Mutating a nanobody against a DUF1636 domain-containing protein

The target is a DUF1636 domain-containing protein from Alphaproteobacteria: MSESCRPRLIICTTCRAGHALEEGAATPGARLHAALERVIEDAGAPVELQATACLANCDRGCSGAIAMRGKWTYLLGLLSPEHAADLLAYSAAYAASASGTVLPSRRPASLQRMVMGRVPPLEPAR

The starting nanobody, numbered sequentially along its chain: QVQLVESGGGSVQAGGSLRLSCAASGTTLRAYAIGWFRQAPGKEREGVAALAPAFGNTYYADSVKGRFTVSLDNAKNTVYLQMNSLKPEDTALYYCAAKLASFEADLLEEKYDYWGQGTQVTVSA

Computed backbone of the complex, before any changes:
């Protein structure tokens, strides 16, 4: 699976980040997803972007996750649409890390507090 | 497509200063590592300085440490190279280059994907 060498950046598009929205307005999560689509396309970046429903972290939103085969998966919060370029940069650092770990001091400054949790890589079923 | 345009080159006497600019279109430079390279007549191109703005780290070649400073203006989508205490050996064609950001901003030119056409810097003795 040649595409498995790409990090997958998952963004909750239903996340309101604790805000009431005017009728018809895009959620903060949907706005973040759209901003990421733009910067990924402009850069030709090797990142898969995925929209998802609620990640059970709306009070600390916007929420997302980053995963890649063989690496730890990180649950992300405290995100906003203005983080799109920094999230793309973070995704590259994640991909270059063997375990997917990017220490707080090595993250973009705007994203140092975004990690809400992590899970280990799944082992093959047996 | 990413396009990079350098400017700010010129002639200056030794001990003087210049500030080079690298303006980008087609992308947001904050998502990149940006490097400055230079090529003197008859020599190979060499790395001078690099910046990974999202991560806040920089690298400098030993020959320019303490004299050159690289920075990004996000609003103008422009990287600057401030060159102070210039020496005749700094005379070269200066290039701006970019690659998708990683924590390690480095001076390995083969890793850079996008290149400007260069701006000439001439330092008189």
């Amino acid at each position: 699976m040649s595409e498995s060498c790409r990090p997958r950046l998952i963004i909750c598009t239903t996340c309101r980040a604790g805000h009431a929205l005017e009728e018809g307005a895009a959620t903060p999560g949907a706005r973040l997803h759209a901003a990421l689509e733009r910067v990924i396309e402009d850069a030709g970046a090797p990142v898969e972007l995925q929209a998802t429903a609620c990640l059970a972290n709306c009070d600390r939103g916007c929420s997302g996750a980053i995963a890649m085969r063989g690496k730890w998966t990180y649950l992300l919060g405290l995100l906003s649409p203005e983080h799109a370029a920094d999230l793309l940069a973070y995704s590259a650092a994640y991909a270059a890390s063997a375990s997917g770990t990017v220490l707080p001091s090595r993250r973009p400054a705007s994203l140092q507090r975004m990690v809400m949790g992590r899970v280990p890589p799944l082992e093959p079923a047996r | 497509q990413v396009q990079l345009v350098e400017s700010g080159g010129g002639s200056v006497q030794a001990g003087g200063s210049l500030r080079l600019s690298c303006a980008a279109s087609g992308t947001t430079l904050r998502a990149y590592a940006i490097g400055w390279f230079r090529q003197a007549p008859g020599k190979e191109r060499e790395g001078v300085a690099a910046l990974a703005p999202a991560f806040g780290n920089t690298y400098y070649a030993d020959s320019v440490k303490g004299r050159f400073t690289v920075s990004l203006d996000n609003a103008k989508n422009t990287v600057y190279l401030q060159m102070n205490s210039l020496k005749p050996e700094d005379t070269a064609l200066y290039y701006c280059a970019a690659k998708l950001a990683s924590f390690e901003a480095d001076l390995l030119e083969e890793k850079y994907d996008y290149w400007g056409q260069g701006t000439q810097v001439t330092v008189s003795a």

All structures and binding effects here are computed rather than measured, and they may be mistaken.

What happens when the nanobody takes G26R in CDR1 and A54Y in CDR2? The parent, meaning the best design so far, is the starting sequence, whose position on the target is too uncertain to assign contacts to either residue. The variant underperforms in silico. It has no reliable placement either, so these two larger side chains are not enough to anchor it.

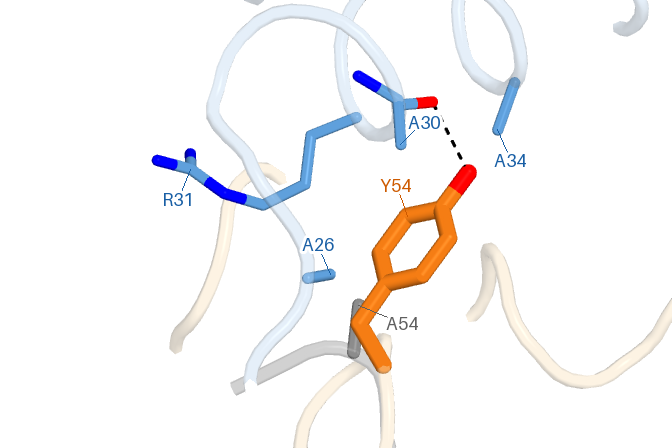
A54Y near target A26, A30, R31 and A34, with the parent laid onto the variant's pose; the old side chain is gray, the new one orange and the target's residues blue. Only one of the repeated predictions is pictured each time, with dashes for its possible hydrogen bonds; the text counts only contacts that most of the models share.

How does F55Y fare, adding a hydroxyl to a CDR2 ring that has no established partner? The calculation disfavors it. Tyrosine keeps the aromatic shape and offers a hydrogen bond, but the binding mode remains unsettled and no contact explains the loss.

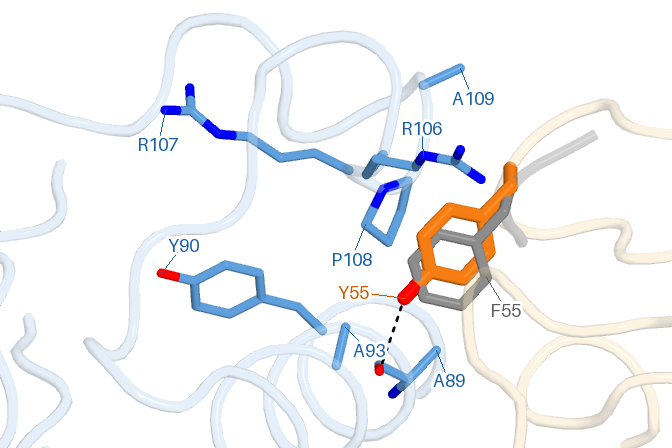
F55Y with nearby target residues, including A89, A93, R106 and P108.

What about A31G, A54M and A101R, one in each CDR? None of these alanines has a dependable contact in the parent. Together, the mutations are predicted to destabilize the complex. The variant still lacks a clear pose, and the effects of a more flexible backbone, a longer nonpolar chain and a new charge cannot be separated.

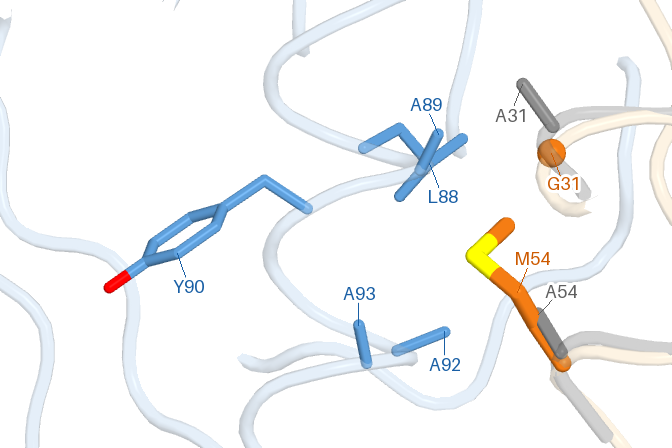
A54M and A31G near target L88, A89, Y90, A92 and A93, with the parent laid onto the variant's pose.

Does it help or hurt to pair F55N in CDR2 with Y114F in CDR3, where neither ring has a known partner? It is expected to hurt. One ring becomes a small polar amide and the other loses its hydroxyl, but with the placement still uncertain, neither can be singled out.

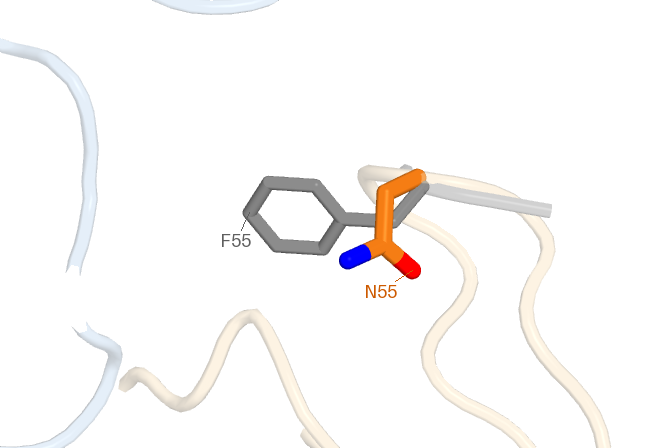
F55N, with the parent laid onto the variant's pose and no target residue close enough to draw.

What does E110Y do, trading a CDR3 acid with no assigned contact for an aromatic ring? The calculation is essentially indifferent, and the parent stays. The nanobody finds no definite site, so the result says little about what this position prefers.

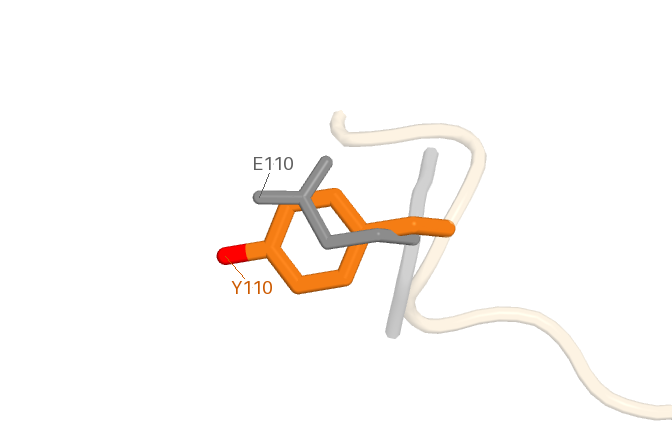
E110Y, with no target residue close enough to draw.

How does CDR1 respond to A31K, at an alanine whose surroundings are unresolved? This variant underperforms the parent in silico. Lysine brings length and positive charge where there was only a methyl group, though without a trustworthy pose it is unclear which matters.

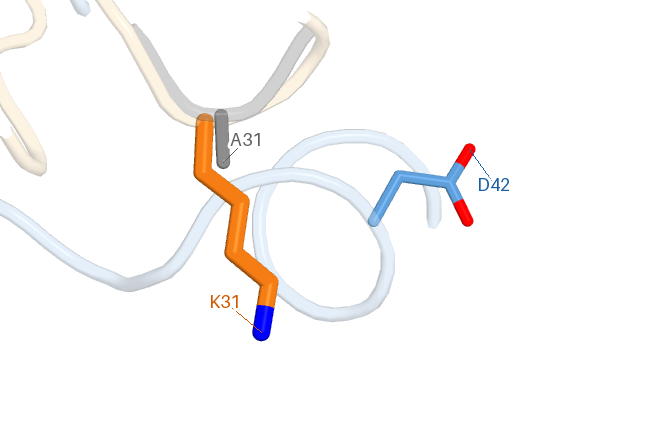
A31K near target D42, with the parent laid onto the variant's pose.

What follows from R30K, which keeps the charge of a CDR1 arginine with no defined partner? The mutation is predicted to destabilize the complex. The pose stays ambiguous, but the result suggests that positive charge alone does not replace arginine, whose flat guanidinium group can donate more hydrogen bonds.

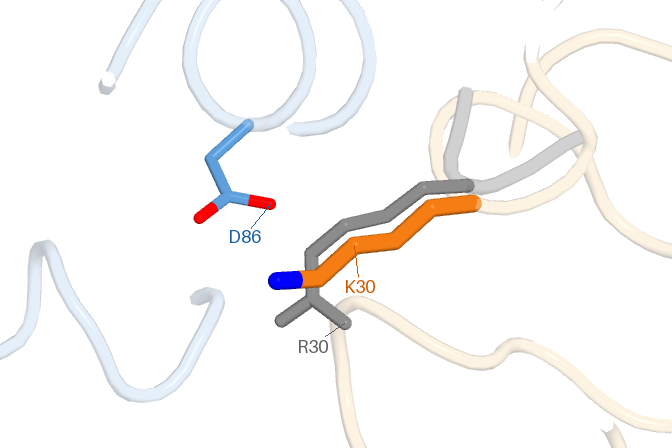
R30K beside target D86.

And what of R30S, which gives that same unplaced nanobody residue a short, neutral side chain? Serine is disfavored by the calculation. No reliable contacts emerge. Since both lysine and serine fall behind, arginine may offer a useful combination of reach, charge and shape.

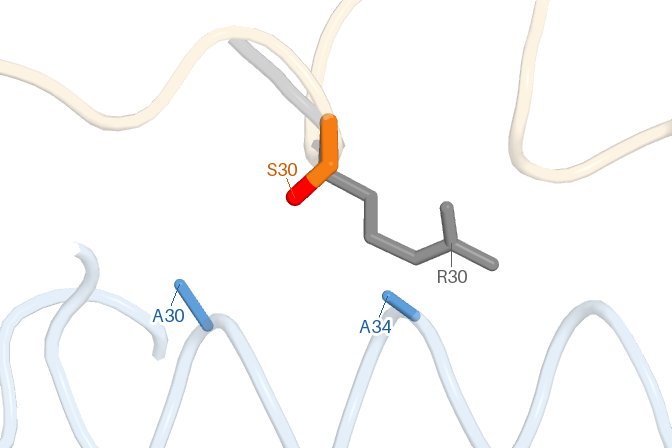
R30S near target A30 and A34, with the parent laid onto the variant's pose.

Where does F103D lead, putting an acid in place of a CDR3 ring with no settled contact? It is expected to hurt binding. Aspartate gives up a broad nonpolar surface and is costly to bury, but the placement is too doubtful to confirm either explanation.

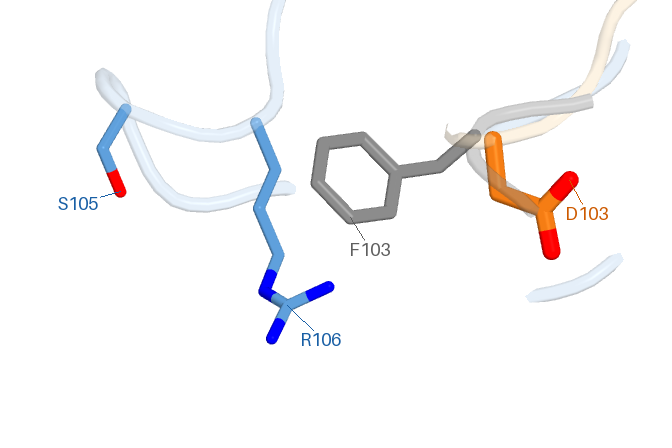
F103D near target S105 and R106.

What do G26V and Y32M do together in CDR1, where neither old residue has an identifiable partner? The modelled interface improves greatly, and this variant becomes the parent. The nanobody now adopts a well-defined pose, with its V26 resting against target D42 and its M32 grazing target A43, both on a helix. Valine adds nonpolar surface and restricts the backbone, while methionine is slimmer and more adaptable than tyrosine. Either change, or both, could help the loop settle.

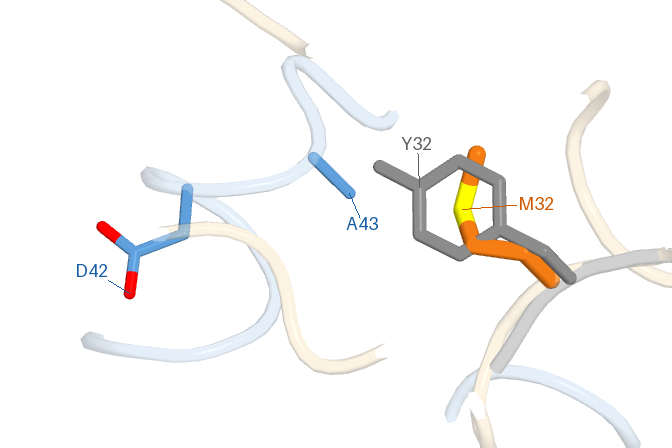
Y32M near target D42 and A43.

How does A31T fare on this parent? The nanobody's A31 sits against target A85 and L88, a nonpolar patch on a helix. The mutation is predicted to destabilize the complex severely, and the defined pose disappears. The space probably suits a methyl group, leaving little room for threonine's branch and no partner for its hydroxyl. A close fit would also agree with the earlier results for lysine and glycine, although those came from a parent with an uncertain pose.

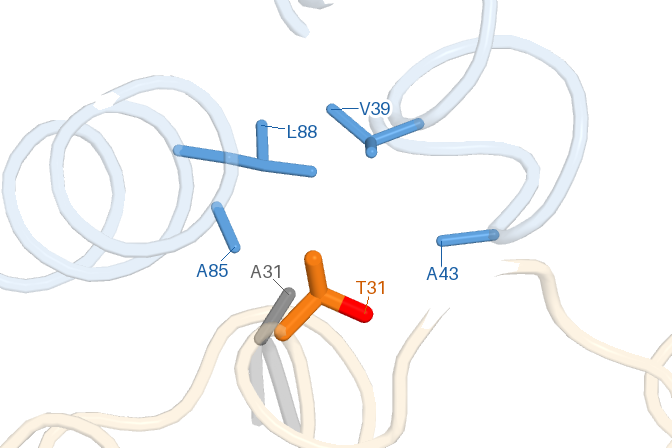
A31T among target V39, A43, A85 and L88.

What happens if CDR2 takes the larger side chains of A54V and F55W? The nanobody's A54 touches target D86 and P108, while its F55 lies between helix residues A89 and A93 and the target loop at R106, R107 and P108. The modelled interface deteriorates sharply, and the nanobody can no longer be placed reliably. Added bulk may crowd the groove between helix and loop, though either mutation could be responsible.

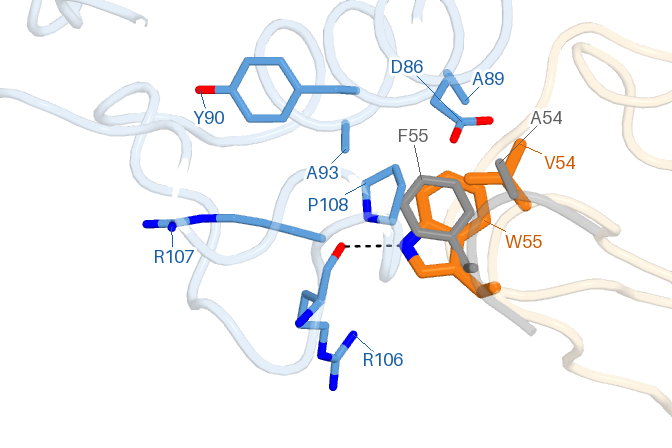
F55W and A54V among target residues including D86, A89, A93, R106 and P108.

What is the effect of T27L in CDR1? The nanobody's T27 lies against target D42 and A43 and forms a hydrogen bond with the backbone of D42. The variant outperforms the parent in silico and takes its place. Leucine only brushes those two target residues, the hydrogen bond is gone, and a salt bridge between nanobody E104 and target R106 is also lost. The contacts do not explain the gain. Leucine may favor a useful CDR1 shape, but that is conjecture.

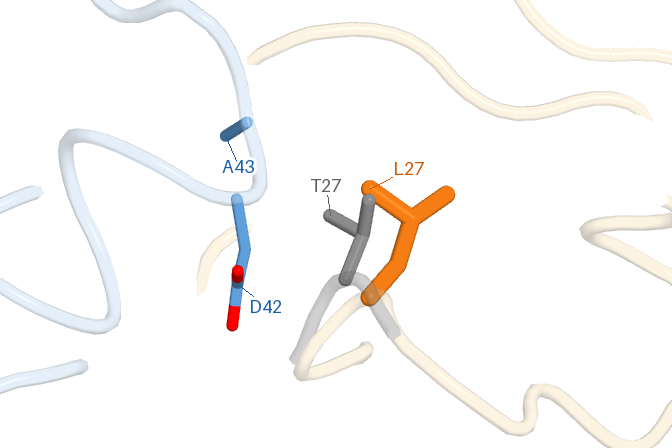
T27L beside target D42 and A43.

How do T28Q, F55M and A101M work in combination? In the nanobody, T28 of CDR1 lightly touches target V39 and A85, F55 fills the groove between target A89, A93 and the R106 to P108 loop, and A101 of CDR3 meets target A89. The calculation strongly disfavors the variant, and its pose becomes uncertain. Methionine may fill the groove less well than a flat ring, or the longer chains at 28 and 101 may not fit against the target's helices.

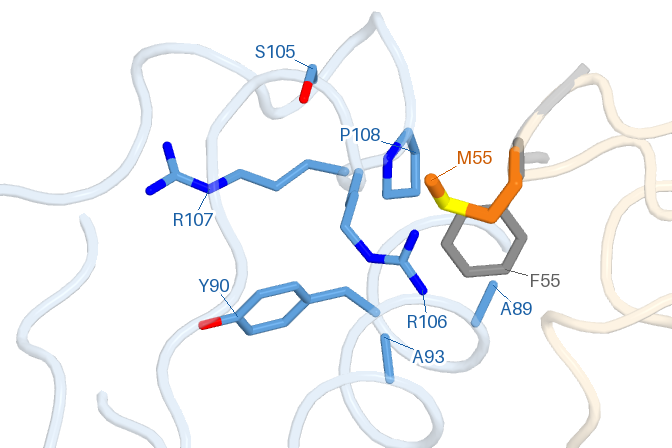
F55M near target residues including A89, A93, R106 and P108, with the variant laid onto the earlier design's pose.

What about T28P, F55K and Y114I? The nanobody's T28 skims target V39 and A85, F55 occupies its groove, and Y114 of CDR3 forms a hydrogen bond with the backbone of target A43. These mutations are expected to hurt a great deal, and no dependable pose remains. Lysine would put a positive charge into a largely nonpolar site beside target R106 and R107. Proline could also distort CDR1, and isoleucine cannot make tyrosine's side-chain hydrogen bond, so the cause is unresolved.

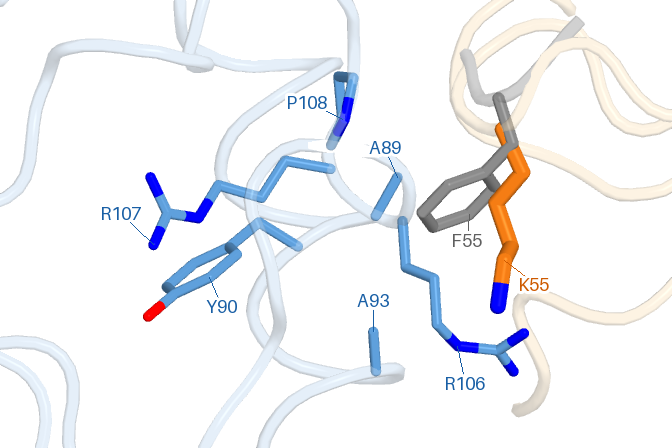
F55K near target residues including A89, A93, R106 and R107, with the variant laid onto the earlier design's pose.

What comes of N57R in CDR2 together with E104D and Y114N in CDR3? The nanobody's N57 and E104 have no persistent contact with the target in this parent, while Y114 has its hydrogen bond to the backbone of target A43. The trio is predicted to stabilize the complex and is carried forward. None of the new side chains holds a steady contact, but nanobody M32 now rests more fully against target A43. Removing the tyrosine ring may let CDR1 move closer, although no mutation can be credited alone. Tyrosine's hydrogen bond appears dispensable here, so its loss is a less likely explanation for the previous variant's decline.

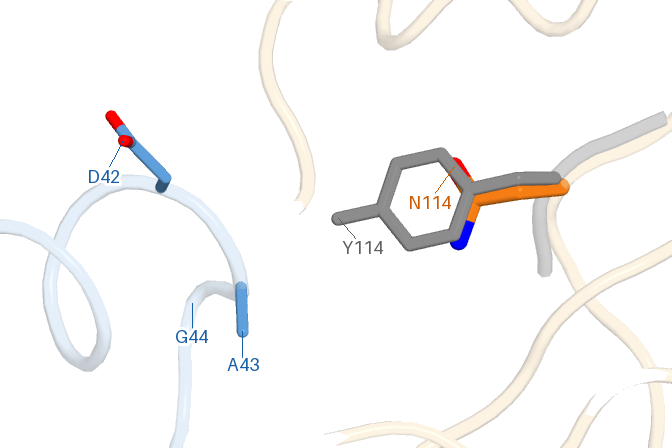
Y114N near target D42, A43 and G44.

This variant is the best overall. It carries G26V, T27L, Y32M, N57R, E104D and Y114N, has a confidently modelled interface, and far outperforms the starting nanobody in silico.

Its sequence is: QVQLVESGGGSVQAGGSLRLSCAASVLTLRAMAIGWFRQAPGKEREGVAALAPAFGRTYYADSVKGRFTVSLDNAKNTVYLQMNSLKPEDTALYYCAAKLASFDADLLEEKYDNWGQGTQVTVSA

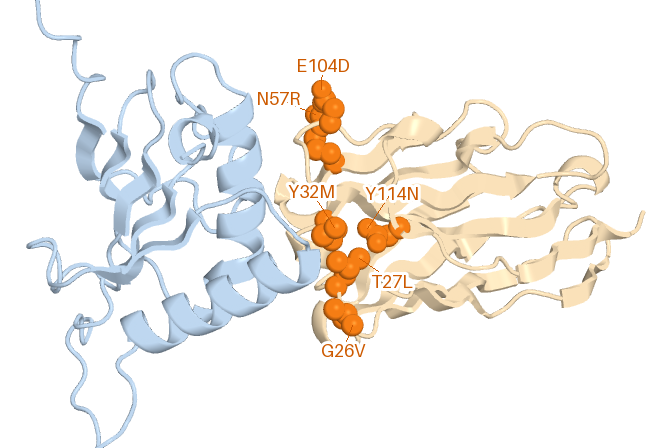
The whole final complex, with the target pale blue, the nanobody pale orange and the side chains that differ from the start as orange spheres.

What, then, does this target want from a binder? The predictions favor mostly nonpolar contact across two helices and their neighboring loops. On one helix, nanobody V26 meets target D42, L27 and M32 meet A43, and T28 meets V39. Aliphatic side chains at 26, 27 and 32 suit the calculation, with the largest gain coming from V26 and M32 together.

On the other helix, the predictions favor small residues and one well-placed charge. Nanobody A31 fits against target A85 and L88, A54 against D86 and loop residue P108, and A101 against A89. The evidence for alanine is clearest at 31, since 54 and 101 were changed only alongside other positions. Nanobody R30 touches target A85 and forms a salt bridge with D86, which may explain the earlier preference for arginine.

At the loops, the modelled complex relies on larger hydrophobic side chains. Nanobody F55 bridges target A89, A93 and R106 to P108, F103 lies against target R106, and L100, which was never varied, covers target A45 and P46. The predictions argue against adding bulk at nanobody positions 31, 54 and 101, exchanging R30 for lysine or serine, placing an acid at 103, or replacing F55, as every variant that changed this ring fell behind. They do not require every polar contact to be kept, since the design advanced while giving up hydrogen bonds at 27 and 114 and a salt bridge at 104.